# Tuning a nanobody against a RelE family toxin

The target is a type II toxin-antitoxin system RelE family toxin from Mycobacteriales.

Target sequence: MGLAPDDPRYKIEYERSALAELKRVEPVSQRKAIADAIRDLRFEPRPDGCTKLSGRSGYRIRIGGYRVIYLIDDQADVVTVTMVGNRGAIYKRRN

Starting nanobody, numbered sequentially along its chain: DVQLQASGGGSVQAGGSLRLSCVASQNISGIATVGWYRQVPGSQRERVALIVVDDPTYAGSVEGRFTISRDNAKNSIYLQMNNLKPEDSAVYYCRAEYRYDYWGQGTQVTVSS

Computed backbone of the complex, before any changes:
């Protein structure tokens, strides 16, 4: 097998609830945009525009009106998506 | 570890159809990205089709002719290949993208004109 020249360092995994949240995003174009942004974290988990969360572990990126909350494990080379939601939904669940 | 077993390859005339199957040894419903790649000798593997979350994406050369699907109850990933062309001849590999990349062993597709 030939190696891809740009193999990513990180792998993506989802908490079950986060994957379920993403599957419910409408329209499909918005779900694809969020999924693509998450897959880009495989190459750079701290992109420009990410926010390190205050008072807890993790990071947030924004895609349109949606937020993705995730954890980075630099030793295991894993990004774990813990929440996907619009701004209102994320505030309700965090409170 | 997850093992992937690919099958369904074979020889067909141009314009024909094949359906590839990939069965996982364990439950893969929590794996968001699964798909098919192909490789001709001397080239890198190229993406053919992925399901990302629930949404299929295709290489431009196969769009409209190939359809990817998954059946989580059967731990299986499928590739329906219609209107096959000689350029589609390759070894086809299924893949599950997770903490480790899981790859099938490949199944040969040969399309003759």
């Amino acid at each position: 097998m030939g190696l891809a020249p740009d193999d990513p360092r990180y792998k993506i995994e989802y908490e079950r609830s986060a994957l379920a949240e993403l599957k419910r995003v409408e329209p499909v174009s918005q779900r694809k945009a969020i999924a693509d942004a998450i897959r880009d974290l495989r190459f750079e988990p701290r992109p420009d525009g990410c926010t390190k969360l205050s008072g807890r572990s993790g990071y947030r990126i924004r895609i349109g009106g949606y937020r993705v909350i995730y954890l980075i494990d630099d030793q295991a080379d894993v990004v774990t998506v813990t929440m996907v939601g619009n701004r209102g939904a994320i505030y309700k669940r965090r409170n | 570890d997850v093992q992937l077993q690919a099958s369904g390859g074979g020889s067909v005339q141009a314009g024909g159809s094949l359906r590839l199957s990939c069965v996982a040894s364990q439950n893969i419903s929590g794996i968001a990205t699964v798909g098919w790649y192909r490789q001709v000798p001397g080239s890198q593997r190229e993406r053919v089709a992925l399901i990302v979350v629930d949404d299929p994406t295709y290489a431009g050369s196969v769009e409209g002719r190939f359809t990817i699907s998954r059946d989580n109850a059967k731990n299986s990933i499928y590739l329906q290949m219609n209107n096959l062309k000689p350029e589609d001849s390759a070894v086809y590999y299924c893949r599950a993208e997770y903490r480790y990349d899981y790859w099938g062993q490949g199944t040969q597709v040969t399309v003759s004109s």

All structures and outcomes here are computed predictions, not measurements, and real binding may differ.

## 1. Position 54

What does p.Asp54Tyr in CDR2 do to the starting design?

Prediction: The change is predicted to be strongly deleterious. Asp54 lies against target Lys23 and forms a salt bridge with it, whereas the mutant cannot be placed reliably on the target. Lost charge, added bulk or both may be responsible. The starting design remains the incumbent, the best so far.

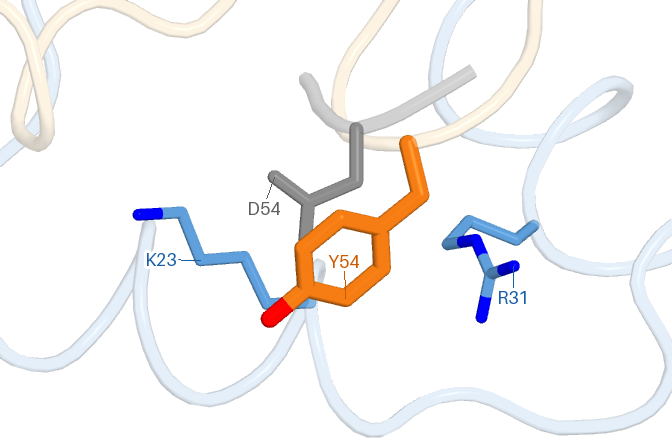
Close-up of p.Asp54Tyr, with the old side chain in gray, the new one in orange, and target Lys23 and Arg31 in blue. In every panel, a dashed line is a polar contact in that particular model; the text goes by what most predictions agree on, which may be fewer bonds.

## 2. Position 55

How does the neighbouring CDR2 change p.Asp55Leu fare?

Prediction: Predicted affinity increases, and this mutant becomes the incumbent. Leu55 gives up the aspartate's salt bridge with target Arg31 but still rests on target Lys32, whose aliphatic stem may suit leucine. Binder Asp54 takes over the bridge to Arg31 and stops packing against target Lys23, so one acid may be enough here.

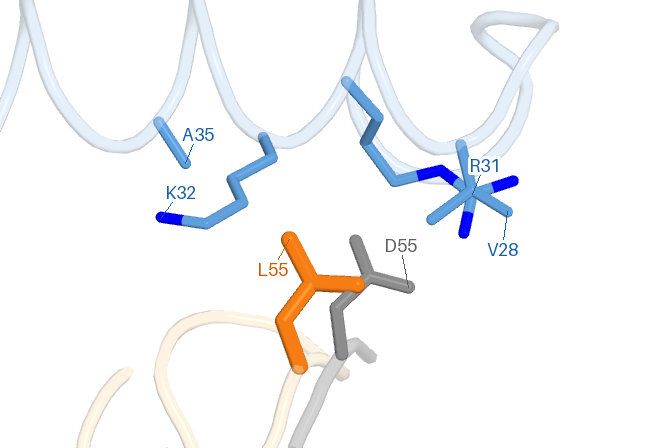
The change p.Asp55Leu beside target Val28, Arg31, Lys32 and Ala35.

## 3. Positions 32, 53 and 55

What happens when p.Ala32Leu in CDR1 joins p.Val53Leu and p.Leu55Trp in CDR2?

Prediction: The mutant badly underperforms the incumbent in silico and is dropped. Beforehand, Ala32 touches target Tyr14, Val53 meets target Leu19, Leu22 and Lys23, and Leu55 meets target Lys32. Afterwards, no dependable pose emerges. All three side chains grow, so crowding is plausible, but none can be singled out.

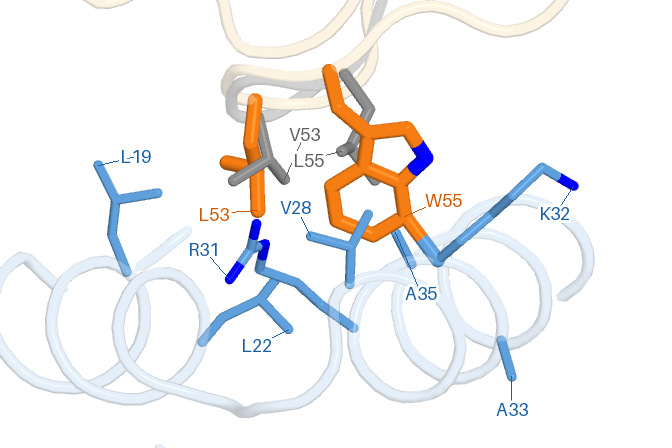
The changes p.Val53Leu and p.Leu55Trp, with target residues including Leu19, Leu22, Arg31 and Lys32.

## 4. Position 32

What is the effect of p.Ala32Pro alone?

Prediction: It is expected to reduce affinity sharply, so the incumbent stays. Alanine sits against Tyr14 on a target strand, while the mutant's placement is too uncertain to assign contacts. Proline restricts the backbone, which may not suit CDR1 in its present sequence.

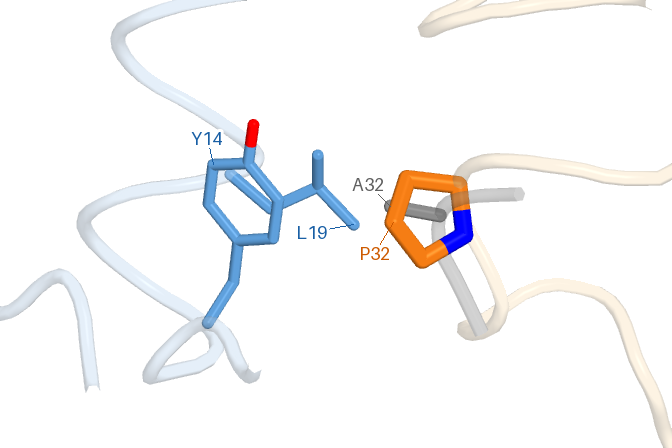
The change p.Ala32Pro with target Tyr14 and Leu19.

## 5. Positions 30 and 98

How do p.Gly30Leu in CDR1 and p.Tyr98Asp in CDR3 act together?

Prediction: The pair is predicted to be highly beneficial, and both changes are carried forward. Gly30 only grazes target Leu19, whereas Leu30 lies against target Arg16. Tyr98 makes little contact, and Asp98 sits near the like-charged target Glu13, which does not explain a gain. Binder Glu97 also trades its salt bridge with target Arg39 for one with Lys11, and binder Asp54 settles against target Arg31. The added packing may help, but neither change is isolated.

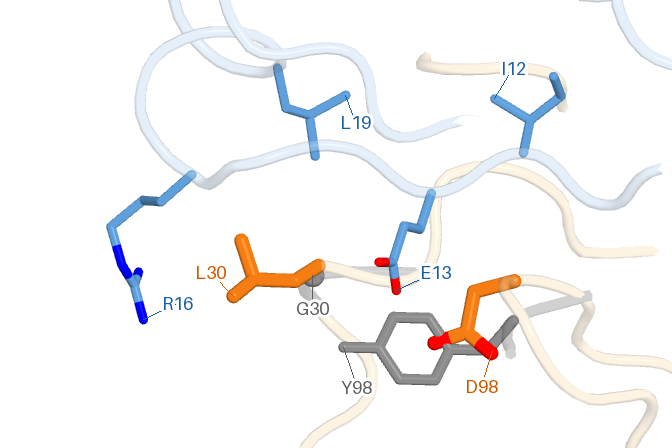
The changes p.Tyr98Asp and p.Gly30Leu with target Ile12, Glu13, Arg16 and Leu19.

## 6. Position 29

What follows from p.Ser29Phe in CDR1?

Prediction: Predicted affinity decreases steeply, and the incumbent is kept. Ser29 merely brushes target Leu19, and the mutant has no trustworthy pose. So faint a contact does not account for the loss.

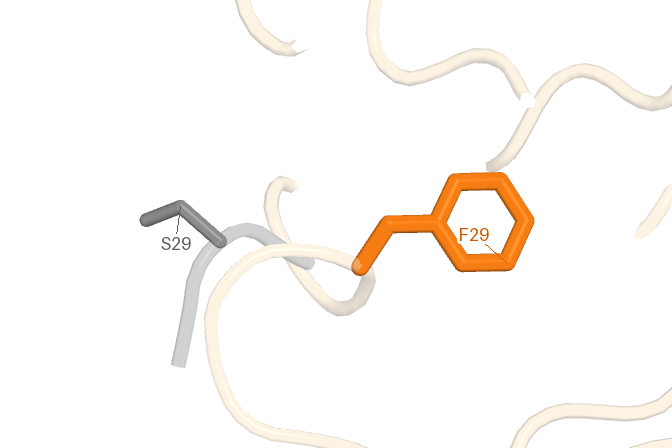
The change p.Ser29Phe overlaid on the earlier design's pose, with no target residue near enough to draw.

## 7. Position 54

How does the incumbent respond to p.Asp54Trp?

Prediction: The change is predicted to be strongly deleterious and is not retained. Asp54 both leans on target Arg31 and pairs with its charge, while Trp54 lies against target Lys23 instead. Binder Glu97 also switches from target Lys11 back to Arg39. As with tyrosine, a large neutral ring seems a poor substitute for an acid near two basic residues.

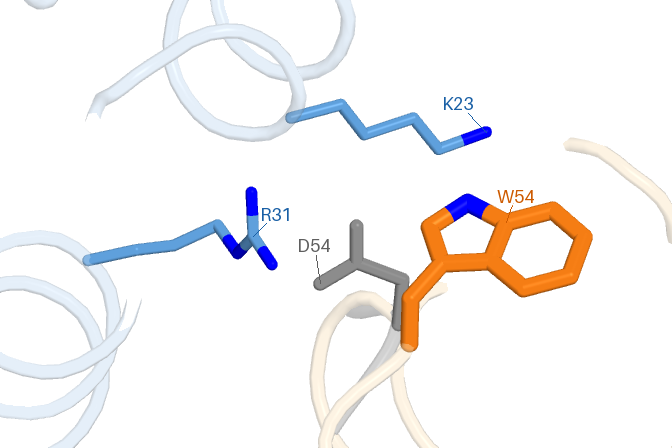
The change p.Asp54Trp with target Lys23 and Arg31.

## 8. Positions 29, 32 and 33

What do p.Ser29Phe, p.Ala32Pro and p.Thr33Tyr do together in CDR1?

Prediction: This mutant outperforms the incumbent in silico and replaces it. Phe29 reaches target Arg16, and Pro32 keeps alanine's contact with target Tyr14. Tyr33 exchanges threonine's hydrogen bond to target Arg39 for packing against Ile12 and Arg39. Binder Val53 gains contact with target Tyr14, while Asp54 retains only its salt bridge with target Arg31.

Phe29 and Pro32 are each predicted to be very deleterious as single changes, so context matters. Tyr33 may compensate, or the three may reshape the loop jointly.

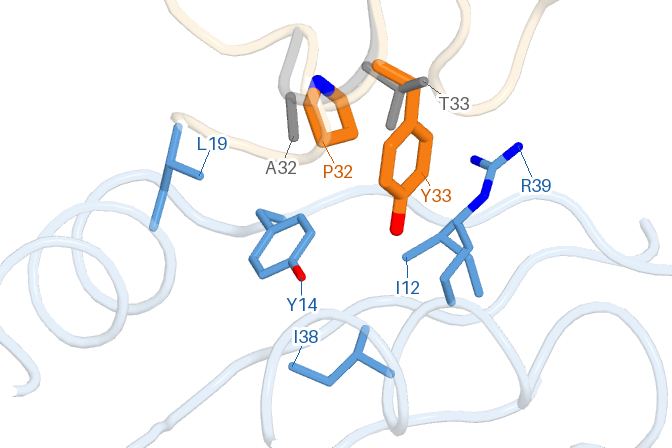
The changes p.Thr33Tyr and p.Ala32Pro with target Ile12, Tyr14, Leu19, Ile38 and Arg39.

## 9. Positions 50, 55 and 101

What results from p.Leu50Ser and p.Leu55Trp in CDR2 plus p.Asp101Thr in CDR3?

Prediction: The combination is expected to reduce affinity greatly and is discarded. In the incumbent, Leu50 skims target Arg39, Leu55 covers target Arg31 and Lys32, and Asp101 forms a salt bridge with target Lys11. The mutant finds no convincing placement. Removing that acid or introducing tryptophan could be costly, but the three effects cannot be separated.

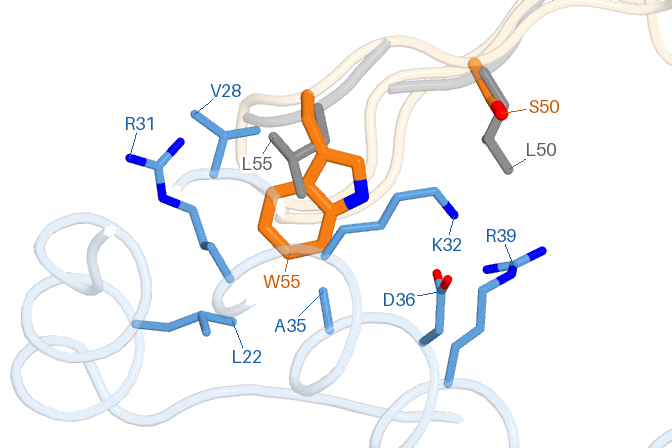
The changes p.Leu55Trp and p.Leu50Ser overlaid on the earlier design's pose, with target residues including Arg31, Lys32 and Arg39.

## 10. Position 53

What does p.Val53Tyr in CDR2 do?

Prediction: Predicted affinity decreases greatly, so valine stays. Val53 nestles among target Tyr14, Leu19, Leu22 and Lys23, and the tyrosine mutant cannot be positioned with confidence. This largely hydrophobic patch probably lacks room for a long ring with a polar tip.

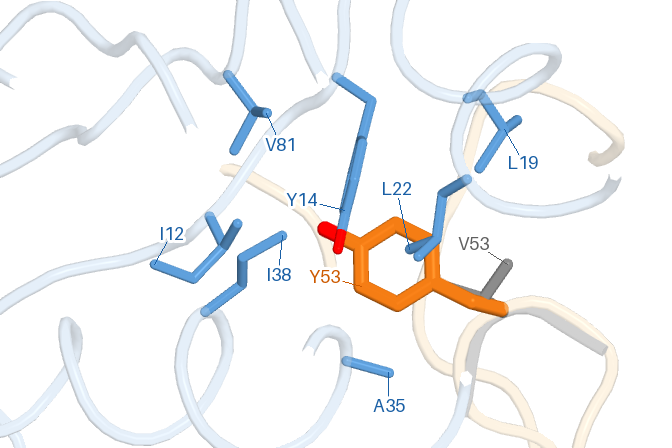
The change p.Val53Tyr overlaid on the earlier design's pose, with target residues including Tyr14, Leu19 and Leu22.

## 11. Position 99

How does p.Arg99Lys in CDR3 compare with the incumbent?

Prediction: It underperforms in silico, and arginine is retained. Both side chains lie against target Glu13 and Val78, but lysine loses the salt bridge to Glu13. Positive charge alone seems insufficient, perhaps because the pairing needs arginine's reach and broad guanidinium group.

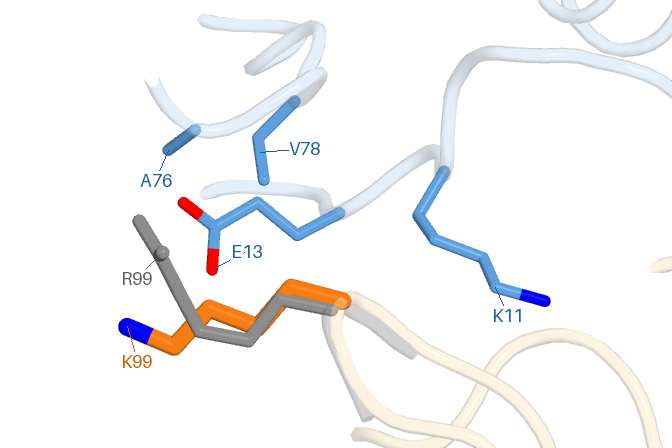
The change p.Arg99Lys with target Lys11, Glu13, Ala76 and Val78.

## 12. Positions 29, 33 and 98

What is the joint effect of p.Phe29Ser, p.Tyr33Lys and p.Asp98Ser?

Prediction: The set is predicted to be highly deleterious, leaving the incumbent in place. Phe29 had engaged target Arg16, and Tyr33 target Ile12 and Arg39, with Asp98 hardly involved. The mutant's pose is too uncertain to read. Repulsion between Lys33 and target Arg39 is one possible cause, though it is not isolated here.

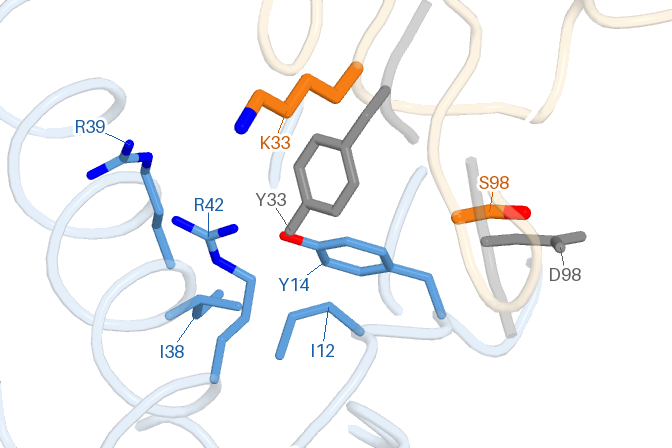
The changes p.Tyr33Lys and p.Asp98Ser, with target residues including Ile12, Arg39 and Arg42.

## 13. Positions 29 and 98

What happens when p.Phe29Ser is paired with p.Asp98Gly?

Prediction: The pair is predicted to be roughly neutral, and the incumbent stays. Ser29 loses the contact with target Arg16 and only grazes Leu19. Gly98, like the aspartate, scarcely reaches target Lys11 and Ile12. Neither Phe29 nor Asp98 appears essential, unless the two changes offset each other.

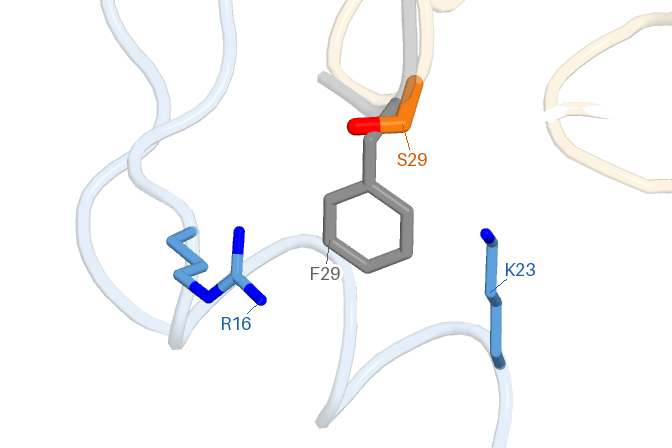
The change p.Phe29Ser with target Arg16 and Lys23.

## 14. Position 98

How does p.Asp98Leu fare on its own?

Prediction: It is expected to reduce affinity severely and is set aside. Asp98 has only marginal contact with target Lys11 and Ile12, yet the mutant lacks a reliable pose, so contacts do not explain the result. This part of CDR3 may prefer residues that adopt turns readily, as aspartate and glycine do.

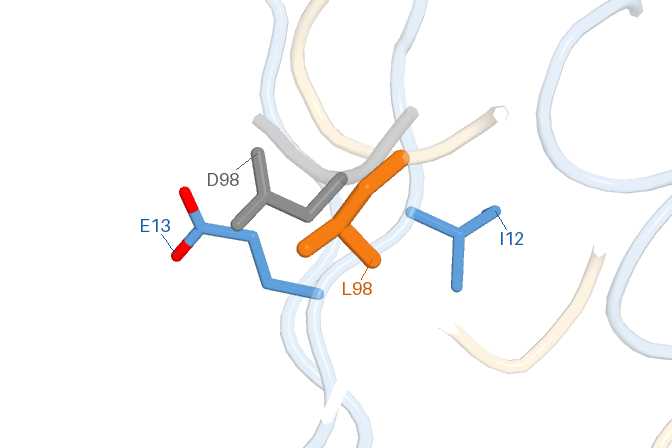
The change p.Asp98Leu with target Ile12 and Glu13.

## 15. Positions 50, 54 and 55

What do p.Leu50Phe, p.Asp54Thr and p.Leu55Phe do in CDR2?

Prediction: Predicted affinity decreases, and none is carried forward. Phe50, like leucine, just skims target Arg39. Thr54 replaces the salt bridge to target Arg31 with a hydrogen bond, and Phe55 extends leucine's contacts to target Val28 and Ala35. CDR1 gains contacts too, but binder Val52 loses target Arg39, and Val53 loses target Tyr14 and Leu19. The new packing may not repay the lost salt bridge and valine contacts.

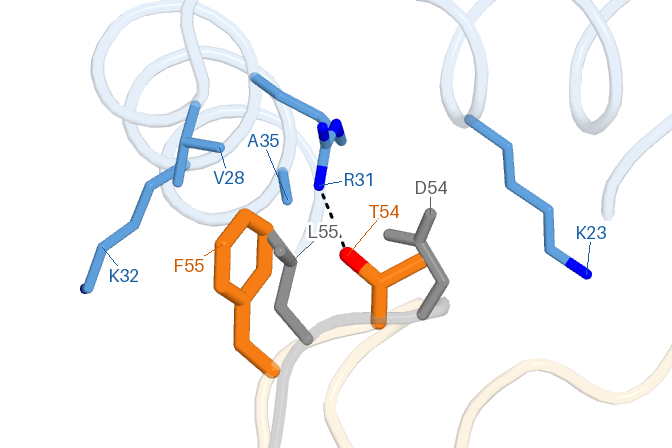
The changes p.Leu55Phe and p.Asp54Thr with target Lys23, Val28, Arg31, Lys32 and Ala35.

## 16. Position 33

What is the effect of p.Tyr33Arg in CDR1?

Prediction: The mutant underperforms by a wide margin in silico, so tyrosine stays. Tyr33 rests on target Ile12 and Arg39, whereas arginine yields no dependable pose. Like the earlier lysine mutant, this suggests that positive charge is unwelcome beside Arg39, although losing the ring may also matter.

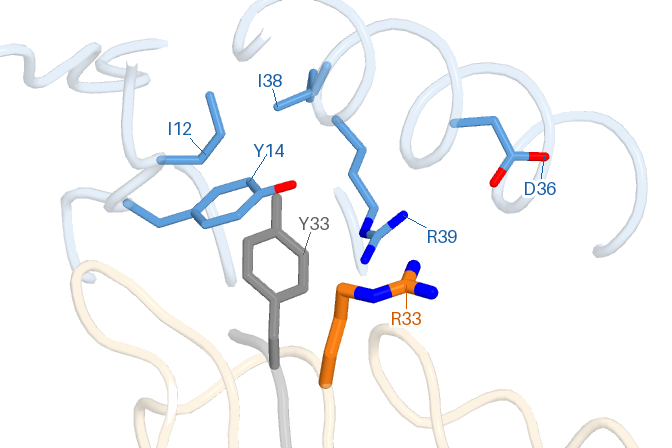
The change p.Tyr33Arg with target Ile12, Tyr14, Asp36, Ile38 and Arg39.

## 17. Positions 95 and 98

How do p.Arg95Ala and p.Asp98Arg act together in CDR3?

Prediction: They are predicted to be strongly deleterious, and the incumbent holds. Ala95 removes a positive charge near target Lys11 and makes no stable contact. Arg98, unlike the peripheral aspartate, forms a salt bridge with target Glu13, but also presses its charge against Lys11. The binder shifts: Tyr33 leaves target Ile12 for Ala35 and Asp36, Val52 loses target Arg39, and Val53 loses target Tyr14. This disruption probably outweighs the new bridge.

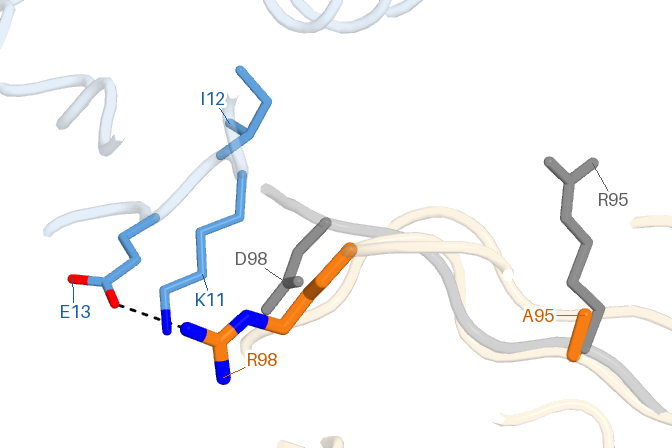
The changes p.Asp98Arg and p.Arg95Ala with target Lys11, Ile12 and Glu13, the old binder overlaid on the new pose.

## The final design

The overall best is mutant 8, which far outperforms the starting design in silico and has a confidently modelled interface. It carries p.Ser29Phe, p.Gly30Leu, p.Ala32Pro, p.Thr33Tyr, p.Asp55Leu and p.Tyr98Asp.

Final sequence: DVQLQASGGGSVQAGGSLRLSCVASQNIFLIPYVGWYRQVPGSQRERVALIVVDLPTYAGSVEGRFTISRDNAKNSIYLQMNNLKPEDSAVYYCRAEDRYDYWGQGTQVTVSS

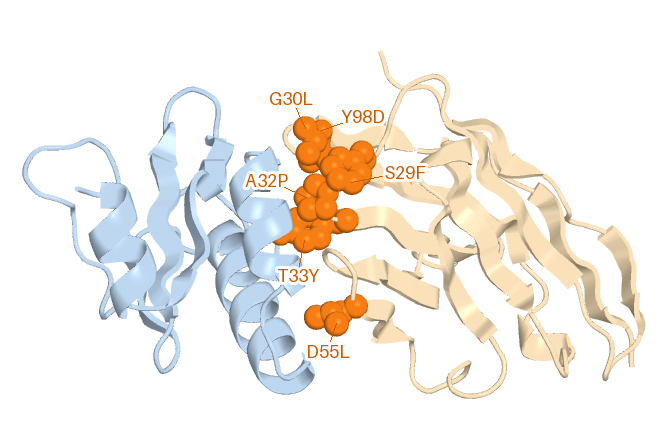
The final complex, with the target in pale blue, the binder in pale orange, and side chains that differ from the start as orange spheres.

## What this target wants from a binder

The predictions favor snug packing flanked by matched charges. In CDR2, that means a compact hydrophobic Val53 against target Tyr14, Leu19 and Leu22, an acid at 54 for target Arg31, and leucine at 55 along target Arg31 and Lys32, with Val52 meeting target Arg39.

In CDR1, they favor Leu30 against target Arg16, Pro32 against target Tyr14, and an aromatic Tyr33 across target Ile12 and Arg39, though each gain arises only in combination. Phe29 appears dispensable. In CDR3, the favored design has acids at 97 and 101 facing target Lys11, and arginine rather than lysine at 99 for target Glu13.

The predictions argue against large rings at binder positions 53 and 54, positive charge at 33, and leucine at 98. Tryptophan at 55 and arginine at 98 are also suspect, although neither is tested alone.